# Editing a nanobody against an acyl-CoA thioesterase

The target is an acyl-CoA thioesterase from Acidobacteriota.

Target sequence: MGIVYHGAYVSWFEVARTEYCRAAGFPYRRMEDSGLLILVTRVECVYRRPARYDDRVLVRARVTELASRGLAFAYDVLDENGRRLADGASRHVFADVKGRPARAPEEVLEVLERFRGA

Starting nanobody, numbered sequentially rather than by an antibody scheme: QVQLVESGGGSVQPGGSLRLSCVVSGYTSSKSYTGWFRQVPGKGLEWVSGIDWRDGNTYYADSVKGRFTISQDNAKNTVYLQMNSLKPEDTAMYYCAAAVPVGGGGEIELYWGKGTQVTVSS

This is the structural model for those sequences.
Amino acid sequence: MGIVYHGAYVSWFEVARTEYCRAAGFPYRRMEDSGLLILVTRVECVYRRPARYDDRVLVRARVTELASRGLAFAYDVLDENGRRLADGASRHVFADVKGRPARAPEEVLEVLERFRGA
Amino acid sequence: QVQLVESGGGSVQPGGSLRLSCVVSGYTSSKSYTGWFRQVPGKGLEWVSGIDWRDGNTYYADSVKGRFTISQDNAKNTVYLQMNSLKPEDTAMYYCAAAVPVGGGGEIELYWGKGTQVTVSS
């Protein structure tokens, strides 16, 4: 199979943002244990070049917006030569365990903002 | 430069076992998440299992819980996926991935291997 399925990039974005939060000091599991969920409300992916399943790829993720009720990420997908295969963005809202809109605790916002600004 | 090389794939009958290895090179001092993903031709990428070095927790997709075990050997820079009780639906190309924080924060880079094929056929 030589062509990457289109949904693969969205899955790669998800992994990248999960790791972003973990590296910042607030992994998703810790958020969930405290009653805070991050729900995806929008995902955009722009395909620039075809990729094959056997290509090595690099996915970059960063936070582009951060507020008490939600956040946004931007992503790049690069090949081994630094050429852009795709780029994207996602938007999220914070929610309680029942899926109702919620404010992130100040601790969470401070941790994410510190990592973002580093 | 971080690179990942998967190995251990092959063909087995239903009920058999395989152990996948993911050797990570170029990895520095930062702890990271390492995970296994799989792809069936014509289908999307499915997360299978992951290990978080920071707290040592392991995670599994519901479809593999109780059958697959992820582990890590830090001395060898290797992550393993022990796959038991294999089923035909486990047939896929398996990829490992590692996440690396960059620039002192603010951005995460996620690196992927080229994959190793697992085939379970009756």
């Amino acid at each position: 199979m030589g062509i990457v399925y289109h949904g693969a990039y969205v899955s790669w974005f998800e992994v990248a943002r999960t790791e972003y939060c973990r590296a910042a000091g607030f992994p998703y599991r810790r958020m969930e244990d405290s009653g805070l969920l991050i729900l995806v409300t929008r995902v955009e992916c722009v395909y620039r070049r075809p990729a094959r399943y056997d290509d090595r790829v690099l996915v970059r993720a960063r936070v582009t917006e951060l507020a008490s009720r939600g956040l946004a990420f931007a992503y790049d997908v690069l090949d081994e030569n630094g050429r852009r295969l795709a780029d994207g963005a996602s938007r999220h809202v914070f929610a309680d365990v029942k899926g109702r809109p919620a404010r992130a605790p100040e601790e969470v916002l401070e941790v994410l903002e510190r990592f973002r600004g580093a | 430069q971080v690179q990942l090389v998967e190995s251990g794939g092959g063909s087995v009958q239903p009920g058999g076992s395989l152990r996948l290895s993911c050797v990570v090179s170029g990895y520095t001092s930062s702890k990271s998440y390492t995970g296994w993903f799989r792809q069936v031709p014509g289908k999307g990428l499915e997360w299978v299992s992951g290990i978080d070095w920071r707290d040592g927790n392991t995670y599994y997709a519901d479809s593999v819980k109780g059958r697959f075990t992820i582990s890590q050997d830090n001395a060898k820079n290797t992550v393993y996926l022990q796959m038991n009780s294999l089923k035909p639906e486990d047939t896929a190309m398996y990829y490992c991935a590692a996440a690396v924080p960059v620039g002192g924060g603010g951005e995460i880079e996620l690196y992927w291997g080229k994959g190793t094929q697992v085939t379970v056929s009756s």

Every structure and every effect on binding here is a computed prediction, not a measurement.

## CDR2 and the target's Arg22

The first round makes the edit Arg54→Asn in the binder's CDR2 loop, and the predicted effect is neutral. Arg54 hydrogen-bonds to the backbone of the target's Arg22, while the shorter Asn makes no lasting contact. The binder's Ile108 also loses touch with target Glu19. Neither contact seems essential, and the starting design remains the running best.

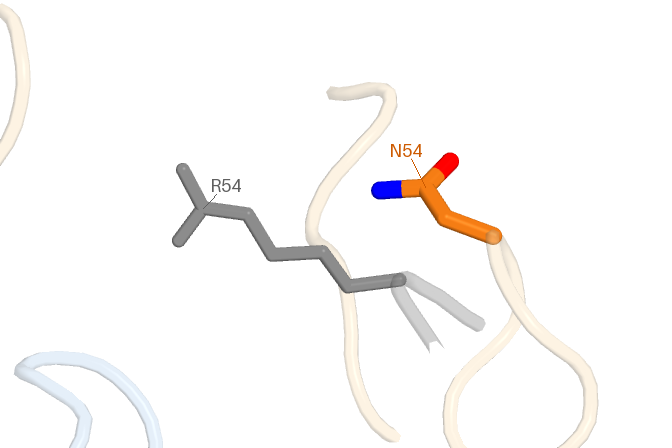
Arg54→Asn with the old binder overlaid on the new pose and no target residue in range; close-ups show old side chains in gray, new ones in orange and target residues in blue. Dashes in these pictures mark polar contacts in a single prediction; a bond that most other predictions lack is treated as absent in the text.

Nearby in CDR2, Asp52→Ala brings a predicted loss. Asp52 rests against the target's Arg22 and forms a salt bridge with it, which alanine cannot do. The model can no longer place the binder reliably, suggesting that this charge pair helps anchor the starting design.

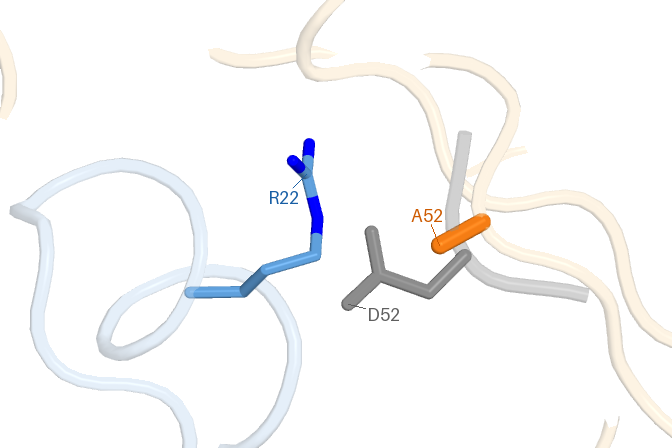
Asp52→Ala overlaid on the earlier pose, with target Arg22.

## CDR3 between helix and strand

With Ile108→Gln in CDR3, the binder is far less likely to bind, by the model. Ile108 lies against Glu19 and Tyr20 on a target helix, while its backbone hydrogen-bonds to that of Ala61 on a target strand. The variant has no dependable pose. Glutamine could make the same backbone bond, so the likely problem is a polar side chain where a hydrophobic one fits.

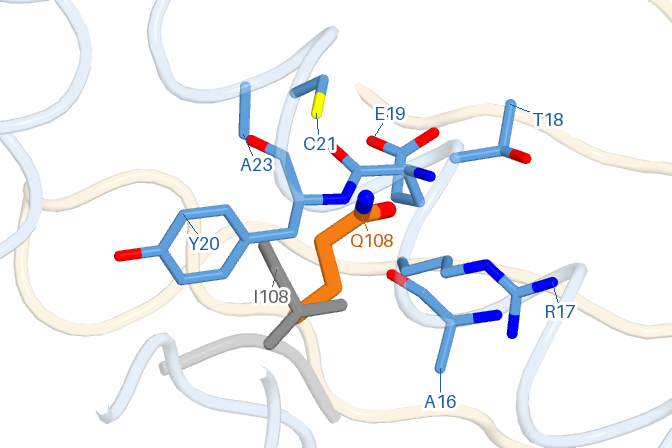
Ile108→Gln overlaid on the earlier pose, with target residues including Ala16, Glu19 and Tyr20.

At the base of CDR3, Ala99→Leu has a negative predicted effect. The small alanine sits directly against the target's Glu19, and with leucine the binding arrangement becomes uncertain. There may be too little room for a larger side chain.

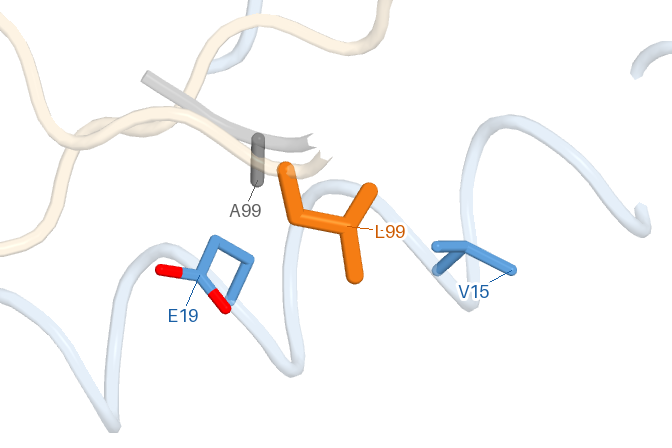
Ala99→Leu overlaid on the earlier pose, with target Val15 and Glu19.

Tyr111→Trp, at the other end of the loop, leaves predicted binding about where it was. Both rings lean on the target's Leu58, so the larger one appears to do the same job. The binder's Ile108 trades its contact with target Glu19 for one with Phe115, and the edit is not kept.

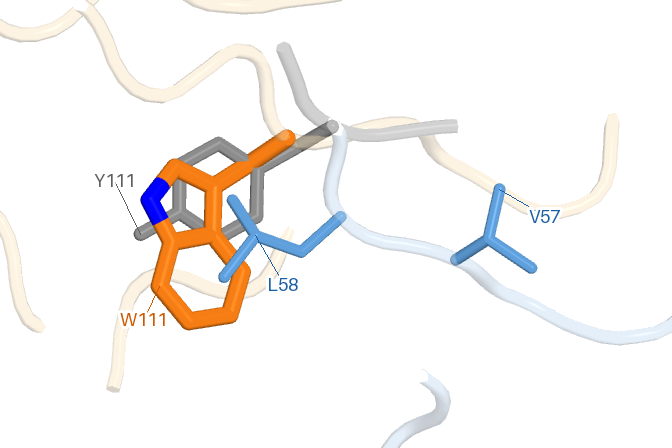
Tyr111→Trp beside target Val57 and Leu58.

The next round tries Ile108→Lys and gives a large predicted loss. Lysine might seem a good partner for the target's Glu19, but the model finds no convincing placement for this variant. As with glutamine, a polar tip seems a poor substitute for isoleucine's branched hydrocarbon against the helix.

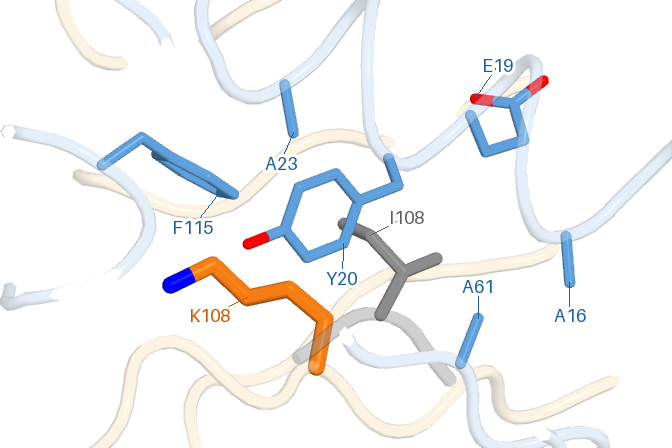
Ile108→Lys among target Ala16, Glu19, Tyr20, Ala23, Ala61 and Phe115.

## Side chains across the three loops

Back in CDR2, Arg54→Tyr makes no real difference to the prediction. The hydrogen bond to the target's Arg22 goes, and the ring finds no stable partner. In the binder's framework, Lys114 gains a hydrogen bond to the backbone of target Asp54, while Leu4 loses its bond to target Arg56.

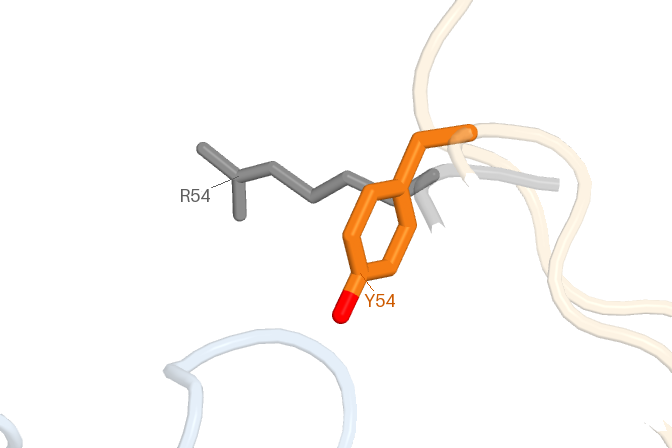
Arg54→Tyr with the old binder overlaid on the new pose and no target residue near enough to draw.

In CDR1, the predicted effect of Lys31→Arg is neutral. Neither residue holds a contact with the target, so exchanging one positive side chain for another has little to act on.

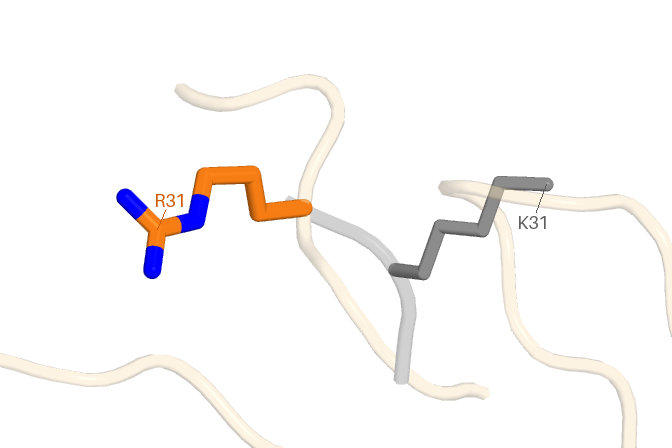
Lys31→Arg, with no target residue in range.

For Glu109→Phe in CDR3, the predicted effect is strongly negative. Glu109 lies across the target's Leu58 and Arg60 and forms a salt bridge with the arginine. Phenylalanine removes that charge and adds a rigid ring, and the model cannot settle on a pose. Either change could be responsible.

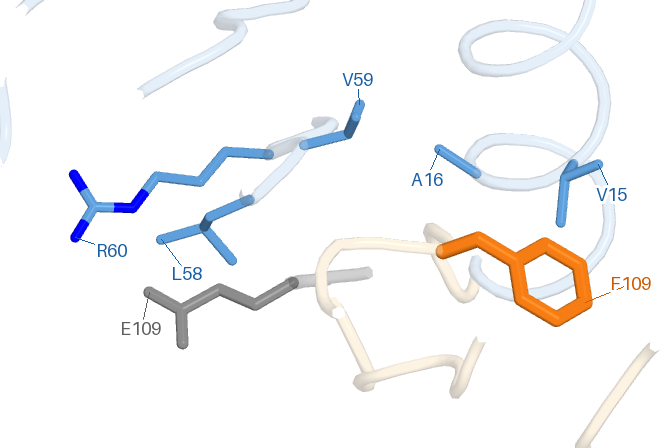
Glu109→Phe overlaid on the earlier pose, with target residues including Leu58, Val59 and Arg60.

Arg54→Trp leaves the binder about as likely to bind, by the model. Like Asn and Tyr, tryptophan gives up the bond to target Arg22 without replacing it. Elsewhere, the binder's Gln3 meets target Arg56, its Lys114 bonds to the backbone of target Asp54, and its Ile108 leaves target Glu19. Binder position 54 looks tolerant, and the starting design is still the running best.

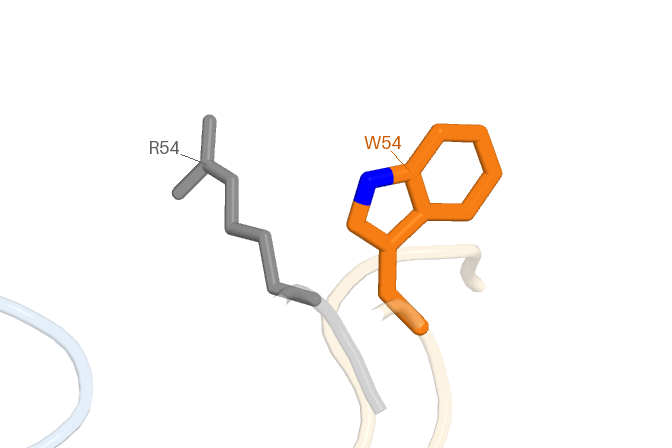
Arg54→Trp with the old binder overlaid on the new pose and no target residue close enough to show.

Gly103→Val, in the middle of CDR3, yields a predicted gain and becomes the running best. The glycine only grazes the target's Ala118, and valine has no persistent contact, although the binder's Gln3 now touches target Arg56. That contact also appeared with Arg54→Trp, to no benefit, so the contacts do not explain the gain. One possibility is that valine restrains a flexible, glycine-rich loop.

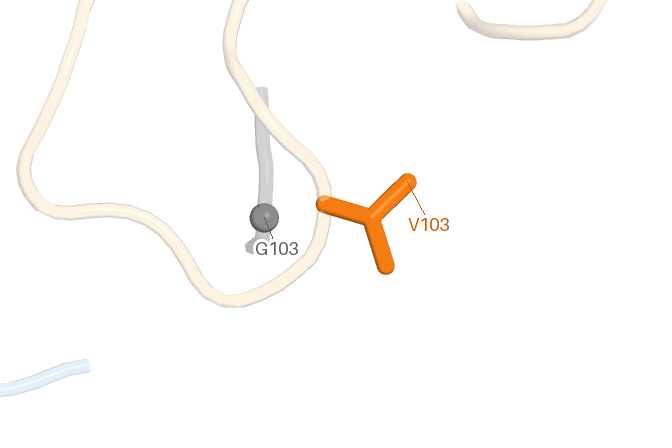
Gly103→Val, with no target residue near enough to draw.

On that background comes Tyr33→Arg in CDR1, and the predicted effect is positive. Tyr33 touches the target's Glu19 and Arg22. Arginine keeps only the Arg22 contact and brings two positive charges close together, which would normally be unfavorable. Arginines can stack their flat ends, but the contacts offer no clear explanation here. The edit joins Val103 in the running best.

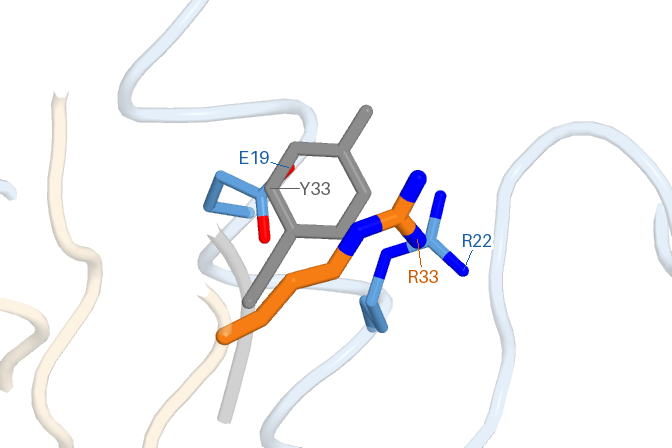
Tyr33→Arg beside target Glu19 and Arg22.

## Along the target's strand

Glu109→Leu makes the binder less likely to bind, by the model. The salt bridge to the target's Arg60 disappears, and the binder shifts to a different pose in which leucine touches target Arg56 and Leu58. Both an aromatic and an aliphatic replacement have now lost ground, which points to the negative charge as the useful feature.

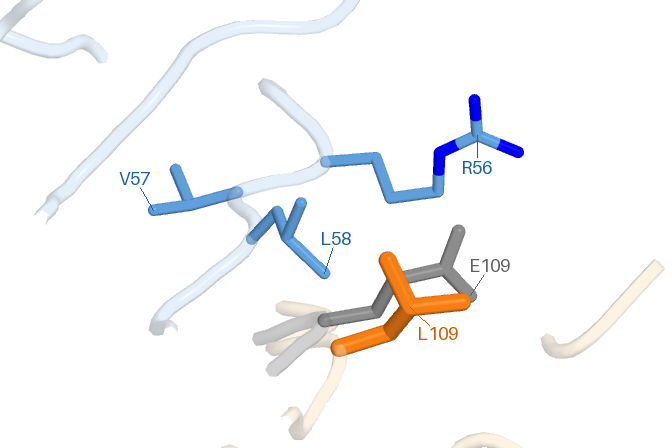
Glu109→Leu with the old binder overlaid on the new pose, beside target Arg56, Val57 and Leu58.

One position along, Leu110→Tyr produces a predicted loss. Leu110 nestles against Val15 and Ala16 on the target's helix, and its backbone pairs with target Val59. Tyrosine keeps the backbone bond and Val15 but exchanges Ala16 for Glu19. The binder's Ile108 also gains target Ala23 and loses its packing against Ala61, hinting that the larger ring nudges the loop out of its fit.

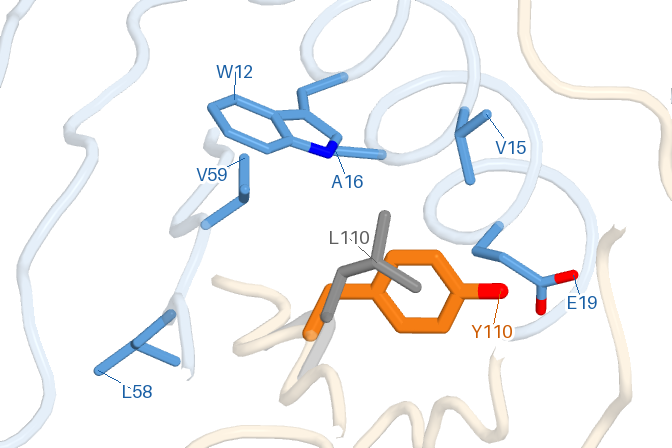
Leu110→Tyr among target residues including Val15, Ala16, Glu19 and Val59.

The edit Glu107→Leu gives a large predicted loss. In the running best, Glu107 rests on the target's Arg62 and forms a salt bridge with it. Leucine instead lies against target Leu58 and Arg60 in an altered pose. As at position 109, an acidic side chain seems to help align CDR3 with this arginine-bearing strand.

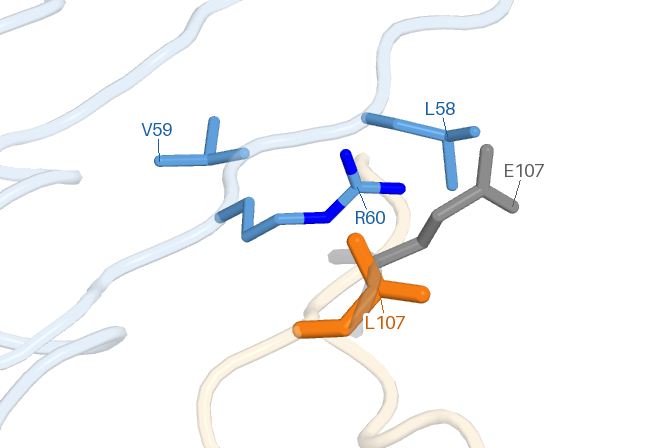
Glu107→Leu with the old binder overlaid on the new pose, beside target Leu58, Val59 and Arg60.

With Leu110→Ile, the binder is more likely to bind, by the model, and the edit enters the running best. Isoleucine keeps the backbone bond to the target's Val59 and the contact with Ala16, while trading Val15 for Glu19. The binder's Glu107 also picks up target Arg60. Tyrosine reached Glu19 too, so the benefit more plausibly comes from isoleucine's compact shape and its preference for an extended, strand-like backbone.

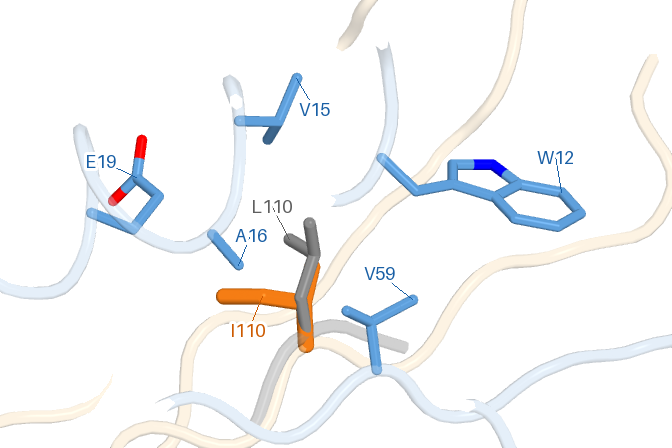
Leu110→Ile among target Trp12, Val15, Ala16, Glu19 and Val59.

Ile110→Pro has a strongly negative predicted effect. Isoleucine touches the target's Ala16 and Glu19 and pairs its backbone with Val59, whereas the proline variant cannot be placed with confidence. Proline lacks a backbone NH and tends to disrupt strands, so it probably breaks that pairing.

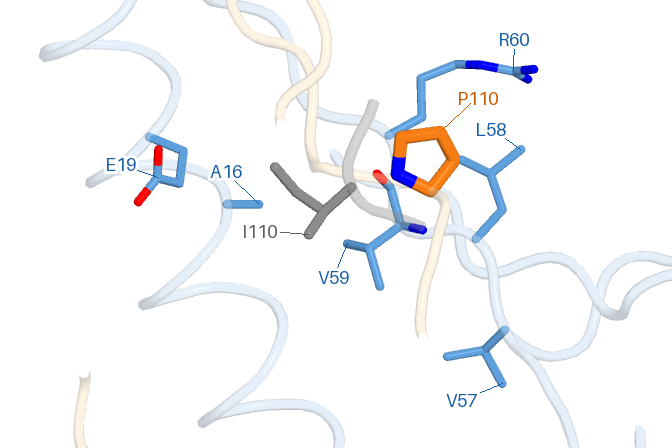
Ile110→Pro overlaid on the earlier pose, with target residues including Ala16, Glu19 and Val59.

Ile110→His leaves the binder much less likely to bind, by the model. The pose changes: histidine touches the target's Trp12 and Val59, and its backbone bonds to Val57 instead of Val59. The polar ring seems to fit poorly against the helix, letting the loop slip along the strand.

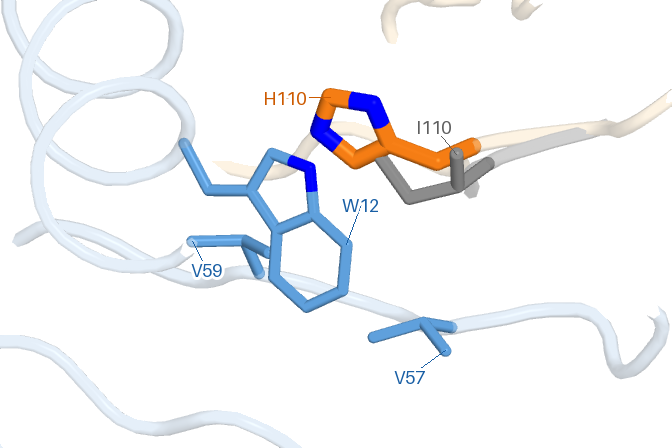
Ile110→His with the old binder overlaid on the new pose, beside target Trp12, Val57 and Val59.

## The whole interface

The best design overall carries Tyr33→Arg, Gly103→Val and Leu110→Ile. It shows a large predicted gain over the start, and its interface is modelled with confidence.

Final sequence: QVQLVESGGGSVQPGGSLRLSCVVSGYTSSKSRTGWFRQVPGKGLEWVSGIDWRDGNTYYADSVKGRFTISQDNAKNTVYLQMNSLKPEDTAMYYCAAAVPVVGGGEIEIYWGKGTQVTVSS

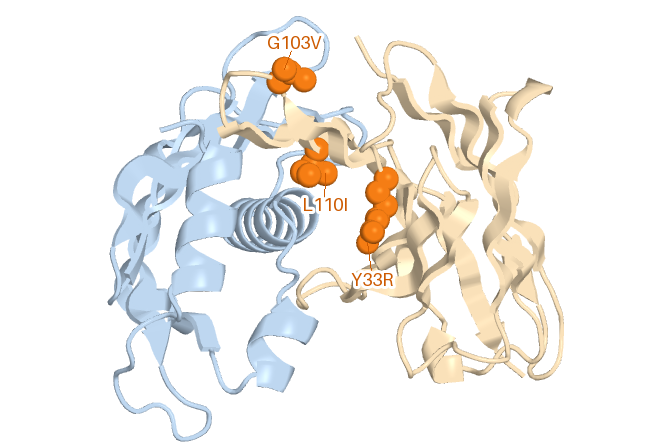
The final complex, with the target in pale blue, the binder in pale orange and the side chains that differ from the start as orange spheres.

The predictions favor a binder whose CDR3 runs alongside the target's strand. Binder residues 108, 110 and 112 make backbone hydrogen bonds to target Ala61, Val59 and Val57, respectively. Their side chains are hydrophobic and face the neighboring helix: isoleucine does best among those tried at 108 and 110, and the unedited Trp112 covers target Trp12 and Val15. Between them, the predictions favor glutamate at 107 and 109, within reach of target Arg60 and Arg62.

Around this core, the model prefers a small residue at binder position 99. It also favors Val103 and Arg33, for reasons the contacts leave open. Asp52 appears to matter in the starting design, although its salt bridge is absent from the final interface. Binder positions 31, 54 and 111 tolerate the substitutions tried.

The changes to avoid, by these predictions, are polar or charged side chains at 108, rings or proline at 110, extra bulk at 99, and hydrophobic replacements for the glutamates that face the target's arginines.